# Fitting a nanobody to Hfq

A phenylalanine on a β-strand is the landmark of this site on Hfq, a bacterial RNA-binding protein. The site also takes in a helix bearing charged side chains and several loops.

Target sequence: MKATYNIQDYFLNQLRKDSVPTTVFLISGYQLRGLIKSFDNFTVILESEGKQQLIYKHAISTFAPARNVTLYEQETETEEVTR

Starting nanobody: EVQLQASGGGLVQAGGSLRLSCAASGRTSSIYQVAWFRQAPGKEREFVTAIRLSDGSTSYTDSVKGRFTISRDNAKNTVYLEMNSLKPEDTAVYYCATLGAGPSTPSPFRRLYDYWGQGTQVTVSS

This is the structural model for those sequences.
């Protein structure tokens, strides 16, 4: 598999696409719960109770999804993903 | 929500050219990347190329590099695929798809794309 893939982007996109309830732990120790609505290289948009917050990634320590997400090695190598 | 209309397919001789169009409607401001995938009969849908709308960066699968060019028209909410030097193995239904978040590079991973067009048939005869 030759594709360069960013684990962070892959993980966050799955949380976003599947609307996985997620707890965002800030480096301050504060916790925010909601749905990942969007992100770029520097920021994450979290929606909680219909209100959005822009969170800078450098302030985040952990994303804790309410359920596990699929971590495929390479999508072109697995039957389920390539269909 | 986003609706996608792929068009421009047809029958062409090997060595020929085609230009596909992917017109987007609906919540087009939420589109961050647009990609083309293709599916030949009896095969799985595979990545062809993608463009990130914010900076125009592109990614191509090796088999089309140098022959295909993806581009965008902001005024028409349309993305194009210029296909040159076509080969019989390029025969497939071509699908466009959109992604609502900006990974570091245009993403080749089919599972991550949010919305899909119906597809347009490209047939390359020898």
């Amino acid at each position: 598999m030759k594709a360069t893939y960013n684990i962070q982007d892959y993980f966050l996109n799955q949380l976003r696409k599947d609307s996985v309830p997620t707890t965002v732990f800030l480096i301050s120790g504060y916790q925010l719960r909601g749905l990942i609505k969007s992100f770029d290289n520097f920021t994450v948009i979290l929606e909680s109770e219909g209100k959005q917050q822009l969170i800078y990634k450098h302030a985040i320590s952990t994303f804790a999804p309410a359920r596990n997400v699929t971590l495929y090695e390479q999508e072109t190598e697995t039957e389920e993903v390539t269909r | 929500e986003v609706q996608l209309q792929a068009s421009g397919g047809g029958l062409v001789q090997a060595g020929g050219s085609l230009r596909l169009s992917c017109a987007a409607s609906g919540r087009t401001s939420s589109i961050y990347q647009v990609a083309w995938f293709r599916q030949a009969p009896g095969k799985e849908r595979e990545f062809v190329t993608a463009i990130r709308l914010s900076d125009g960066s592109t990614s191509y699968t090796d088999s089309v590099k140098g022959r295909f060019t993806i581009s965008r028209d902001n005024a028409k909410n349309t993305v194009y695929l210029e296909m040159n030097s076509l080969k019989p193995e390029d025969t497939a239904v071509y699908y466009c798809a959109t992604l609502g978040a900006g990974p570091s590079t245009p993403s080749p991973f089919r599972r991550l794309y949010d919305y899909w067009g119906q597809g347009t048939q490209v047939t390359v005869s020898s």

Residues are numbered sequentially along each chain, not by an antibody scheme, which makes the landmark Hfq's Phe39. Every structure and binding outcome here is a prediction from a modelled interface, not a measurement.

Each trial makes replacements in the incumbent, the best design so far, and only an improvement is carried forward. The first incumbent is the starting nanobody, which the model cannot place reliably on Hfq. Replacements lie in the binder's CDR3 loop unless noted.

## Trial 1

Q: In the model, does P103G/S104W tighten or loosen the complex?

A: It tightens it greatly and becomes the incumbent. The binder now has a defined pose. Its Trp104 packs against Hfq's Asn6 and Asn41 and makes backbone hydrogen bonds to Asp9 and Asn41, while its Gly103 grazes Hfq's Asp9, Phe39, Asp40 and Asn41. Glycine may free the loop to bend while tryptophan supplies a broad packing surface, but their contributions cannot be separated.

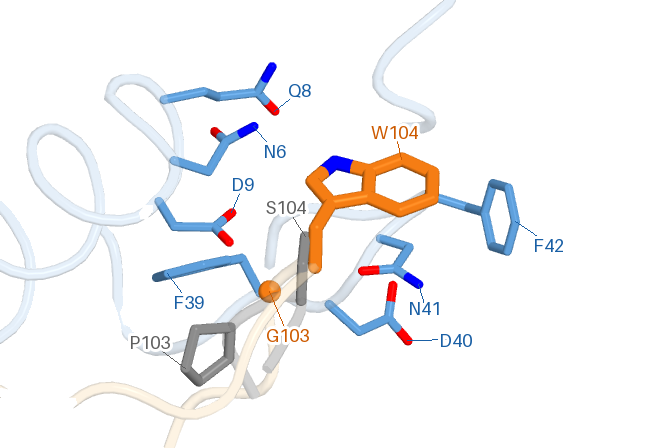
P103G/S104W near Hfq's Asn6, Asp9, Phe39 and Asn41, with old side chains gray, new ones orange and target residues blue. Only one of the repeated predictions is pictured each time, with dashes for its possible hydrogen bonds; the description keeps to bonds found in a majority of the models.

## Trial 2

Q: I need a binder at least as good as the incumbent. Is L99F/G100S predicted to clear that bar?

A: No, it falls far short. In the incumbent, Leu99 brushes Hfq's Asn13 and Arg16, and the backbone of Gly100 hydrogen-bonds to Hfq's Ser38. The variant has no dependable pose, and these contacts do not reveal which replacement is responsible.

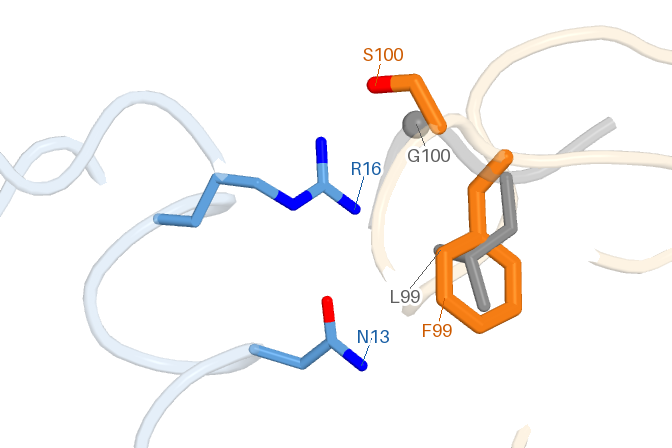
L99F/G100S beside Hfq's Asn13 and Arg16.

## Trial 3

Q: Is A101S predicted to be a stronger or weaker binder than the incumbent?

A: Weaker. The binder's Ser101 packs against Hfq's Arg16 and Phe39 just as Ala101 does, so the contacts alone do not explain the drop. Perhaps the added hydroxyl gives up water without finding a hydrogen-bond partner.

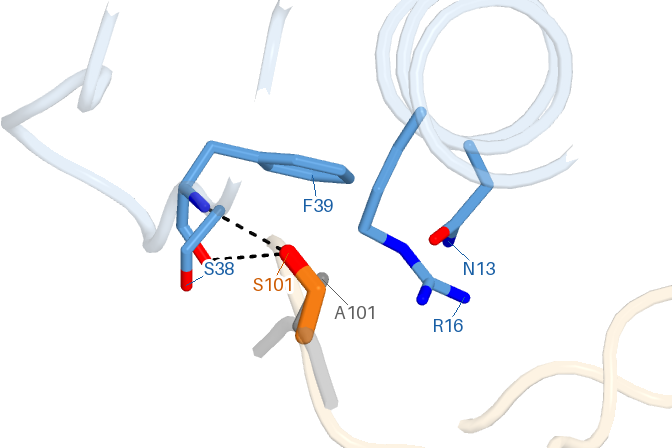
A101S with Hfq's Arg16 and Phe39.

## Trial 4

Q: Does F109K favour or disfavour modelled binding?

A: It strongly disfavours it. The binder's Phe109 nestles among Hfq's Tyr5, Tyr10 and Tyr72, whereas the lysine variant cannot be placed reliably. A flexible, charged chain is probably a poor substitute for a flat, nonpolar ring in this aromatic cluster.

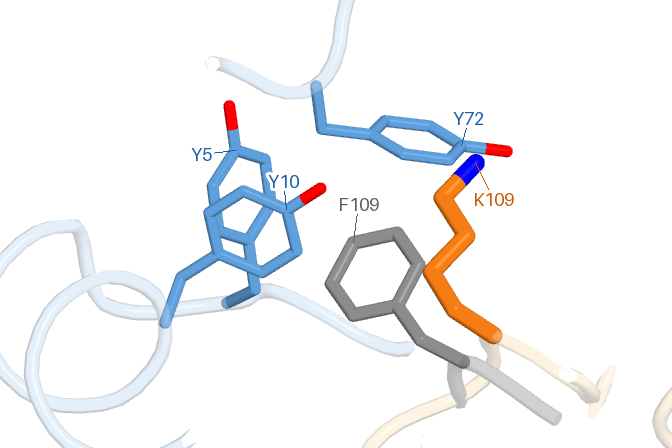
F109K laid onto the earlier design's pose, with Hfq's Tyr5, Tyr10 and Tyr72.

## Trial 5

Q: Does G102L/F109Y tighten or loosen the computed complex?

A: It loosens it greatly, leaving no settled pose. The incumbent's Gly102 hydrogen-bonds to Hfq's Phe39 backbone to backbone, a close approach that leucine could obstruct. Tyr109 keeps an aromatic ring but adds a hydroxyl that Hfq's tyrosine cluster may not accommodate. Either replacement could account for the loss.

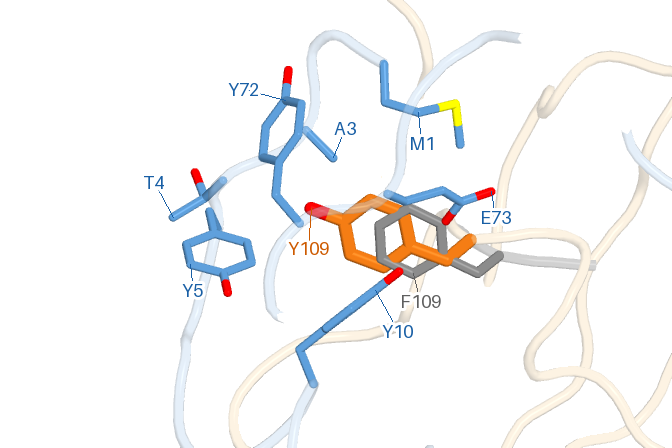
F109Y near Hfq's Tyr5, Tyr10 and Tyr72.

## Trial 6

Q: Is G103M expected to match or surpass the incumbent?

A: No, it falls well short. The binder's Gly103 only skims Hfq's Asp9 and the stretch from Phe39 to Asn41, yet with methionine the pose becomes uncertain. Light contact need not mean spare room: glycine may matter for its small size or for the backbone angles it permits.

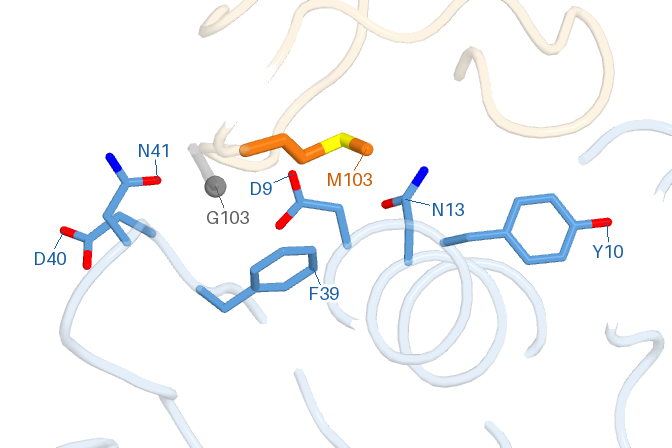
G103M among Hfq's Asp9, Phe39, Asp40 and Asn41.

## Trial 7

Q: Is R52Q/G100P a stronger or weaker binder in the model?

A: Stronger, and it becomes the incumbent. The binder's Pro100 keeps the backbone hydrogen bond to Hfq's Ser38 and packs on Hfq's Arg16, a contact that neighbouring Ala101 gives up. In CDR2, Arg52 grazes Hfq's Asn41, while Gln52 makes no lasting contact. Proline may stiffen the loop in a useful shape, though the gain belongs to the pair.

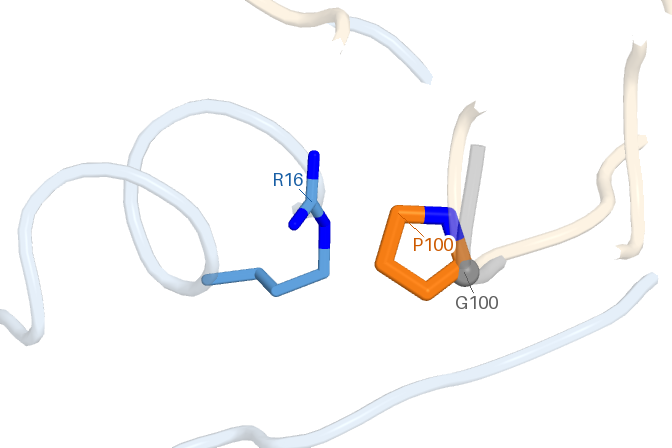
G100P beside Hfq's Arg16.

## Trial 8

Q: Is R111V predicted to favour or disfavour binding?

A: It disfavours binding heavily. The binder's Arg111 forms a salt bridge with Asp18 on Hfq's helix. Valine has neither the charge nor the reach for that pairing, which plausibly explains why the variant has no reliable pose.

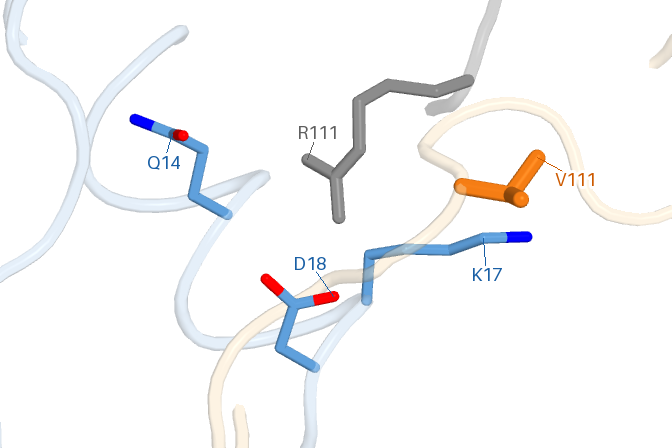
R111V laid onto the earlier design's pose, with Hfq's Gln14, Lys17 and Asp18.

## Trial 9

Q: In the model, does G102D/L112R tighten or loosen the complex?

A: It loosens it sharply, and the pose is lost. The incumbent's Leu112 lies along Hfq's helix against Tyr10, Asn13, Gln14 and Lys17, with a backbone hydrogen bond to Arg16. An arginine there would bring positive charge close to Hfq's Arg16 and Lys17, while the binder's Asp102 could crowd the backbone pairing with Hfq's Phe39. The trial does not distinguish these explanations.

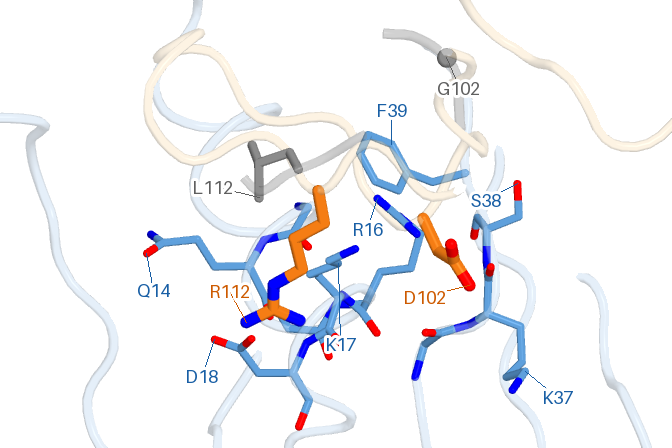
G102D/L112R laid onto the earlier design's pose, with Hfq's Asn13, Gln14, Arg16, Lys17 and Phe39.

## Trial 10

Q: The bar is the incumbent's predicted binding. Does L99H/L112Y clear it?

A: No, it misses by a wide margin and has no trustworthy pose. The incumbent's Leu99 touches Hfq's Asn13 and Arg16 only lightly, while its Leu112 is closely packed against the helix. A rigid tyrosine may fit badly in place of Leu112, but His99 could also be at fault.

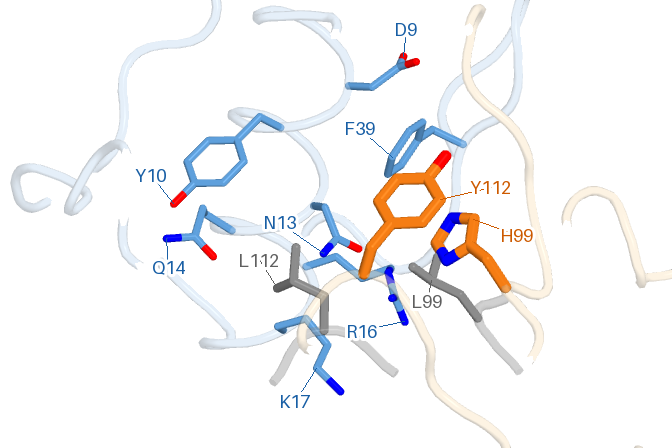
L99H/L112Y near Hfq's Tyr10, Asn13, Gln14, Arg16 and Lys17.

## Trial 11

Q: Should we expect Y32T/P100W to bind more strongly or more weakly than the incumbent?

A: Much more weakly, with no defined pose. The binder's Tyr32, in CDR1, brushes Hfq's Ser38 and Phe39, and its Pro100 engages Hfq's Arg16 and Ser38. Tryptophan may be too bulky for proline's place, or shrinking Tyr32 may remove support for CDR3.

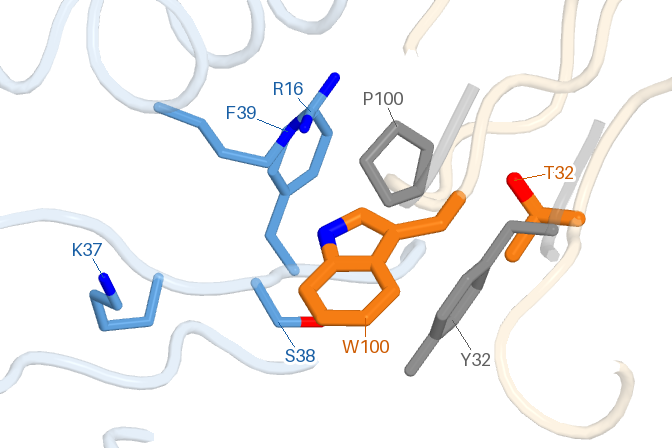
Y32T/P100W with Hfq's Arg16, Ser38 and Phe39.

## Trial 12

Q: Does L99Y favour or disfavour binding in the model?

A: It favours binding and becomes the incumbent. Where the binder's Leu99 merely brushes Hfq's Asn13 and Arg16, Tyr99 packs against Asn13. The binder's Arg111 also gains a hydrogen bond to Hfq's Gln14. The flat ring probably covers Asn13 better and helps seat the loop along the helix. Position 99 can therefore take an aromatic ring, so ring size alone is unlikely to explain Trials 2 and 10.

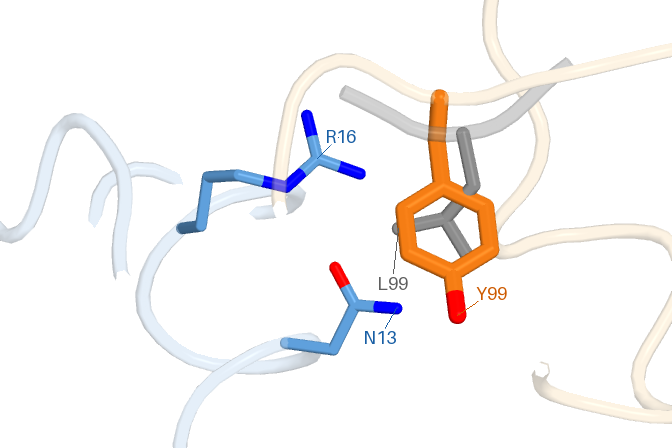
L99Y beside Hfq's Asn13 and Arg16.

## Trial 13

Q: Does F109M tighten or loosen the modelled complex?

A: It loosens it considerably. The binder's Met109 still packs on Hfq's Tyr10 but loses Tyr5 and Tyr72. Nearby, the binder's Pro108 no longer packs on Hfq's Ala3 and Tyr5, nor its Trp104 on Hfq's Phe42. Being nonpolar is apparently not enough: the phenyl ring seems to fill the cluster and steady its neighbours.

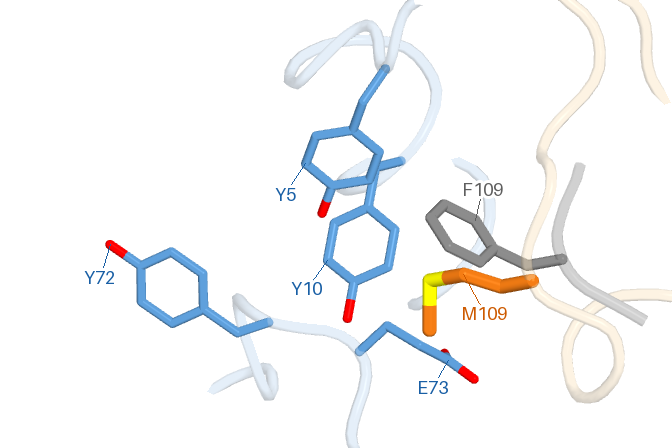
F109M among Hfq's Tyr5, Tyr10 and Tyr72.

## Trial 14

Q: I need predicted binding no worse than the incumbent's. Does G103D provide it?

A: No, it falls far below. In the incumbent, the backbone of Gly103 hydrogen-bonds to Hfq's Asn41, while the aspartate variant has no secure pose. Repulsion from Hfq's Asp9 and Asp40 may contribute, but neutral methionine also loses the pose, which points to crowding or backbone strain.

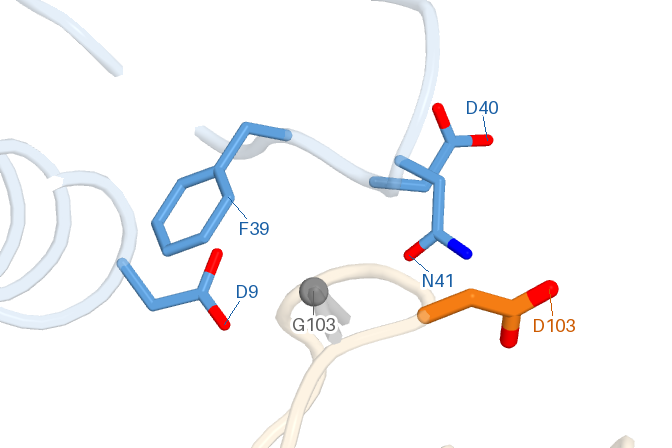
G103D laid onto the earlier design's pose, with Hfq's Asp9, Phe39, Asp40 and Asn41.

## Trial 15

Q: Is W104P a stronger or weaker predicted binder than the incumbent?

A: Far weaker. The binder's Trp104 packs on Hfq's Asn6, Asp9, Asn41 and Phe42, with backbone hydrogen bonds to Asp9 and Asn41. Pro104 only grazes Asn6, Asp9 and Asn41, and those bonds are gone. Proline lacks both the broad ring system and a backbone NH, and both absences probably matter.

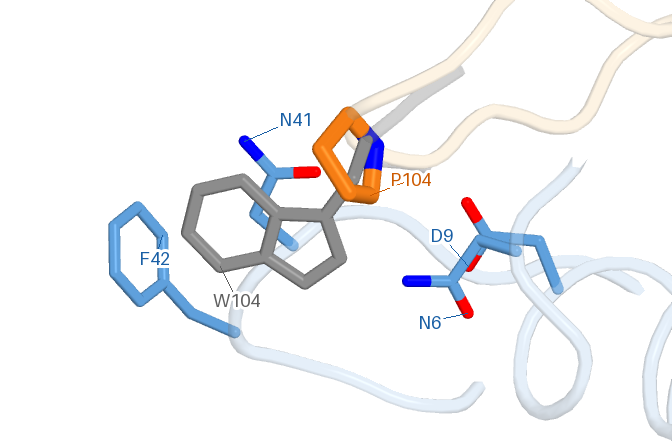
W104P with Hfq's Asn6, Asp9, Asn41 and Phe42.

## Trial 16

Q: Is Y99E/P108T computed to favour or disfavour binding?

A: It disfavours it strongly, and no clear pose remains. The incumbent's Tyr99 packs on Hfq's Asn13, and its Pro108 on Hfq's Ala3 and Tyr5. Glutamate removes an aromatic face and threonine relaxes a constrained backbone, so either might unseat the loop.

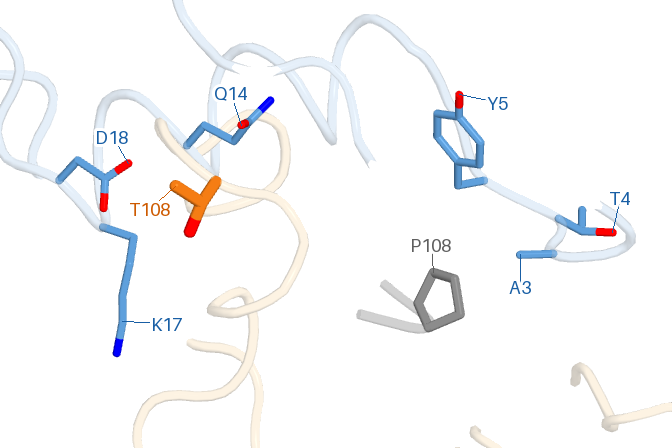
P108T laid onto the earlier design's pose, near Hfq's Ala3, Thr4 and Tyr5.

## Trial 17

Q: In the model, does G103N tighten or loosen the complex?

A: It loosens it greatly. The binder's Gly103 makes its backbone hydrogen bond to Hfq's Asn41, but the asparagine variant cannot be placed with confidence. Asparagine is uncharged and often tolerates glycine-like backbone angles. Taken with methionine and aspartate, this suggests that there is little room for a side chain here.

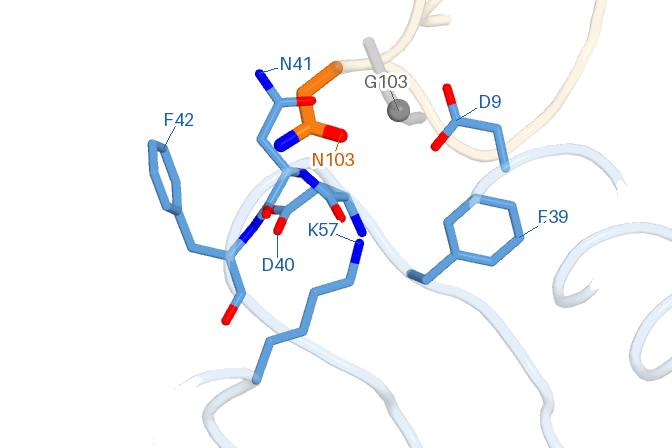
G103N laid onto the earlier design's pose, with Hfq's Asp9, Phe39, Asp40 and Asn41.

## What Hfq wants from a binder

The best design is the incumbent from Trial 12, carrying R52Q/L99Y/G100P/P103G/S104W. It has a confidently modelled interface and is predicted to bind far better than the starting nanobody.

Final sequence: EVQLQASGGGLVQAGGSLRLSCAASGRTSSIYQVAWFRQAPGKEREFVTAIQLSDGSTSYTDSVKGRFTISRDNAKNTVYLEMNSLKPEDTAVYYCATYPAGGWTPSPFRRLYDYWGQGTQVTVSS

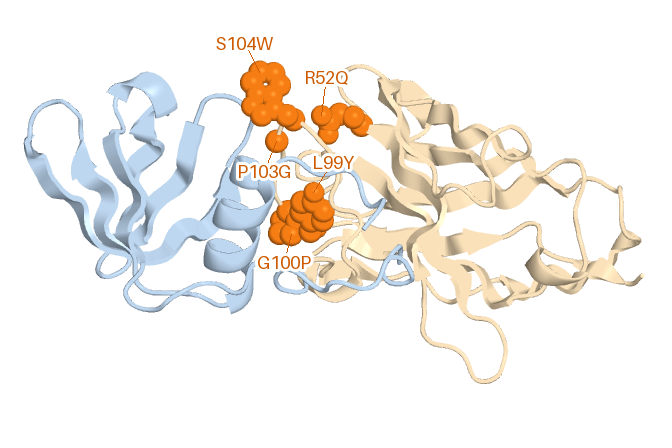
The final complex, with Hfq pale blue, the binder pale orange and side chains that differ from the start as orange spheres.

CDR3 carries the interface. Along Hfq's Ser38 to Asn41, the predictions favour compact binder residues that let the backbone hydrogen-bond: Pro100, Ala101, Gly102 and Gly103. Avoid a hydroxyl at 101 and added side chains at 103. The case for Pro100 and Gly102 is less direct, since they change only in paired replacements.

Around that stretch, the predictions favour rings on the binder: Tyr99 against Hfq's Asn13, Trp104 against Asn6, Asp9, Asn41 and Phe42, and Phe109 among Tyr5, Tyr10 and Tyr72. The binder's Pro108 adds packing on Hfq's Ala3 and Tyr5, and its Thr105 a backbone hydrogen bond to Hfq's Asp9. Avoid proline at 104 and flexible chains, whether charged or nonpolar, at 109.

On Hfq's helix, the predictions favour complementary charges flanking a nonpolar side chain. The binder's Arg111 pairs with Hfq's Asp18 and Gln14, and a short, neutral replacement is to be avoided. The binder's Leu112 lies against the helix, and its Asp114, untested here, forms salt bridges with Hfq's Arg16 and Lys17.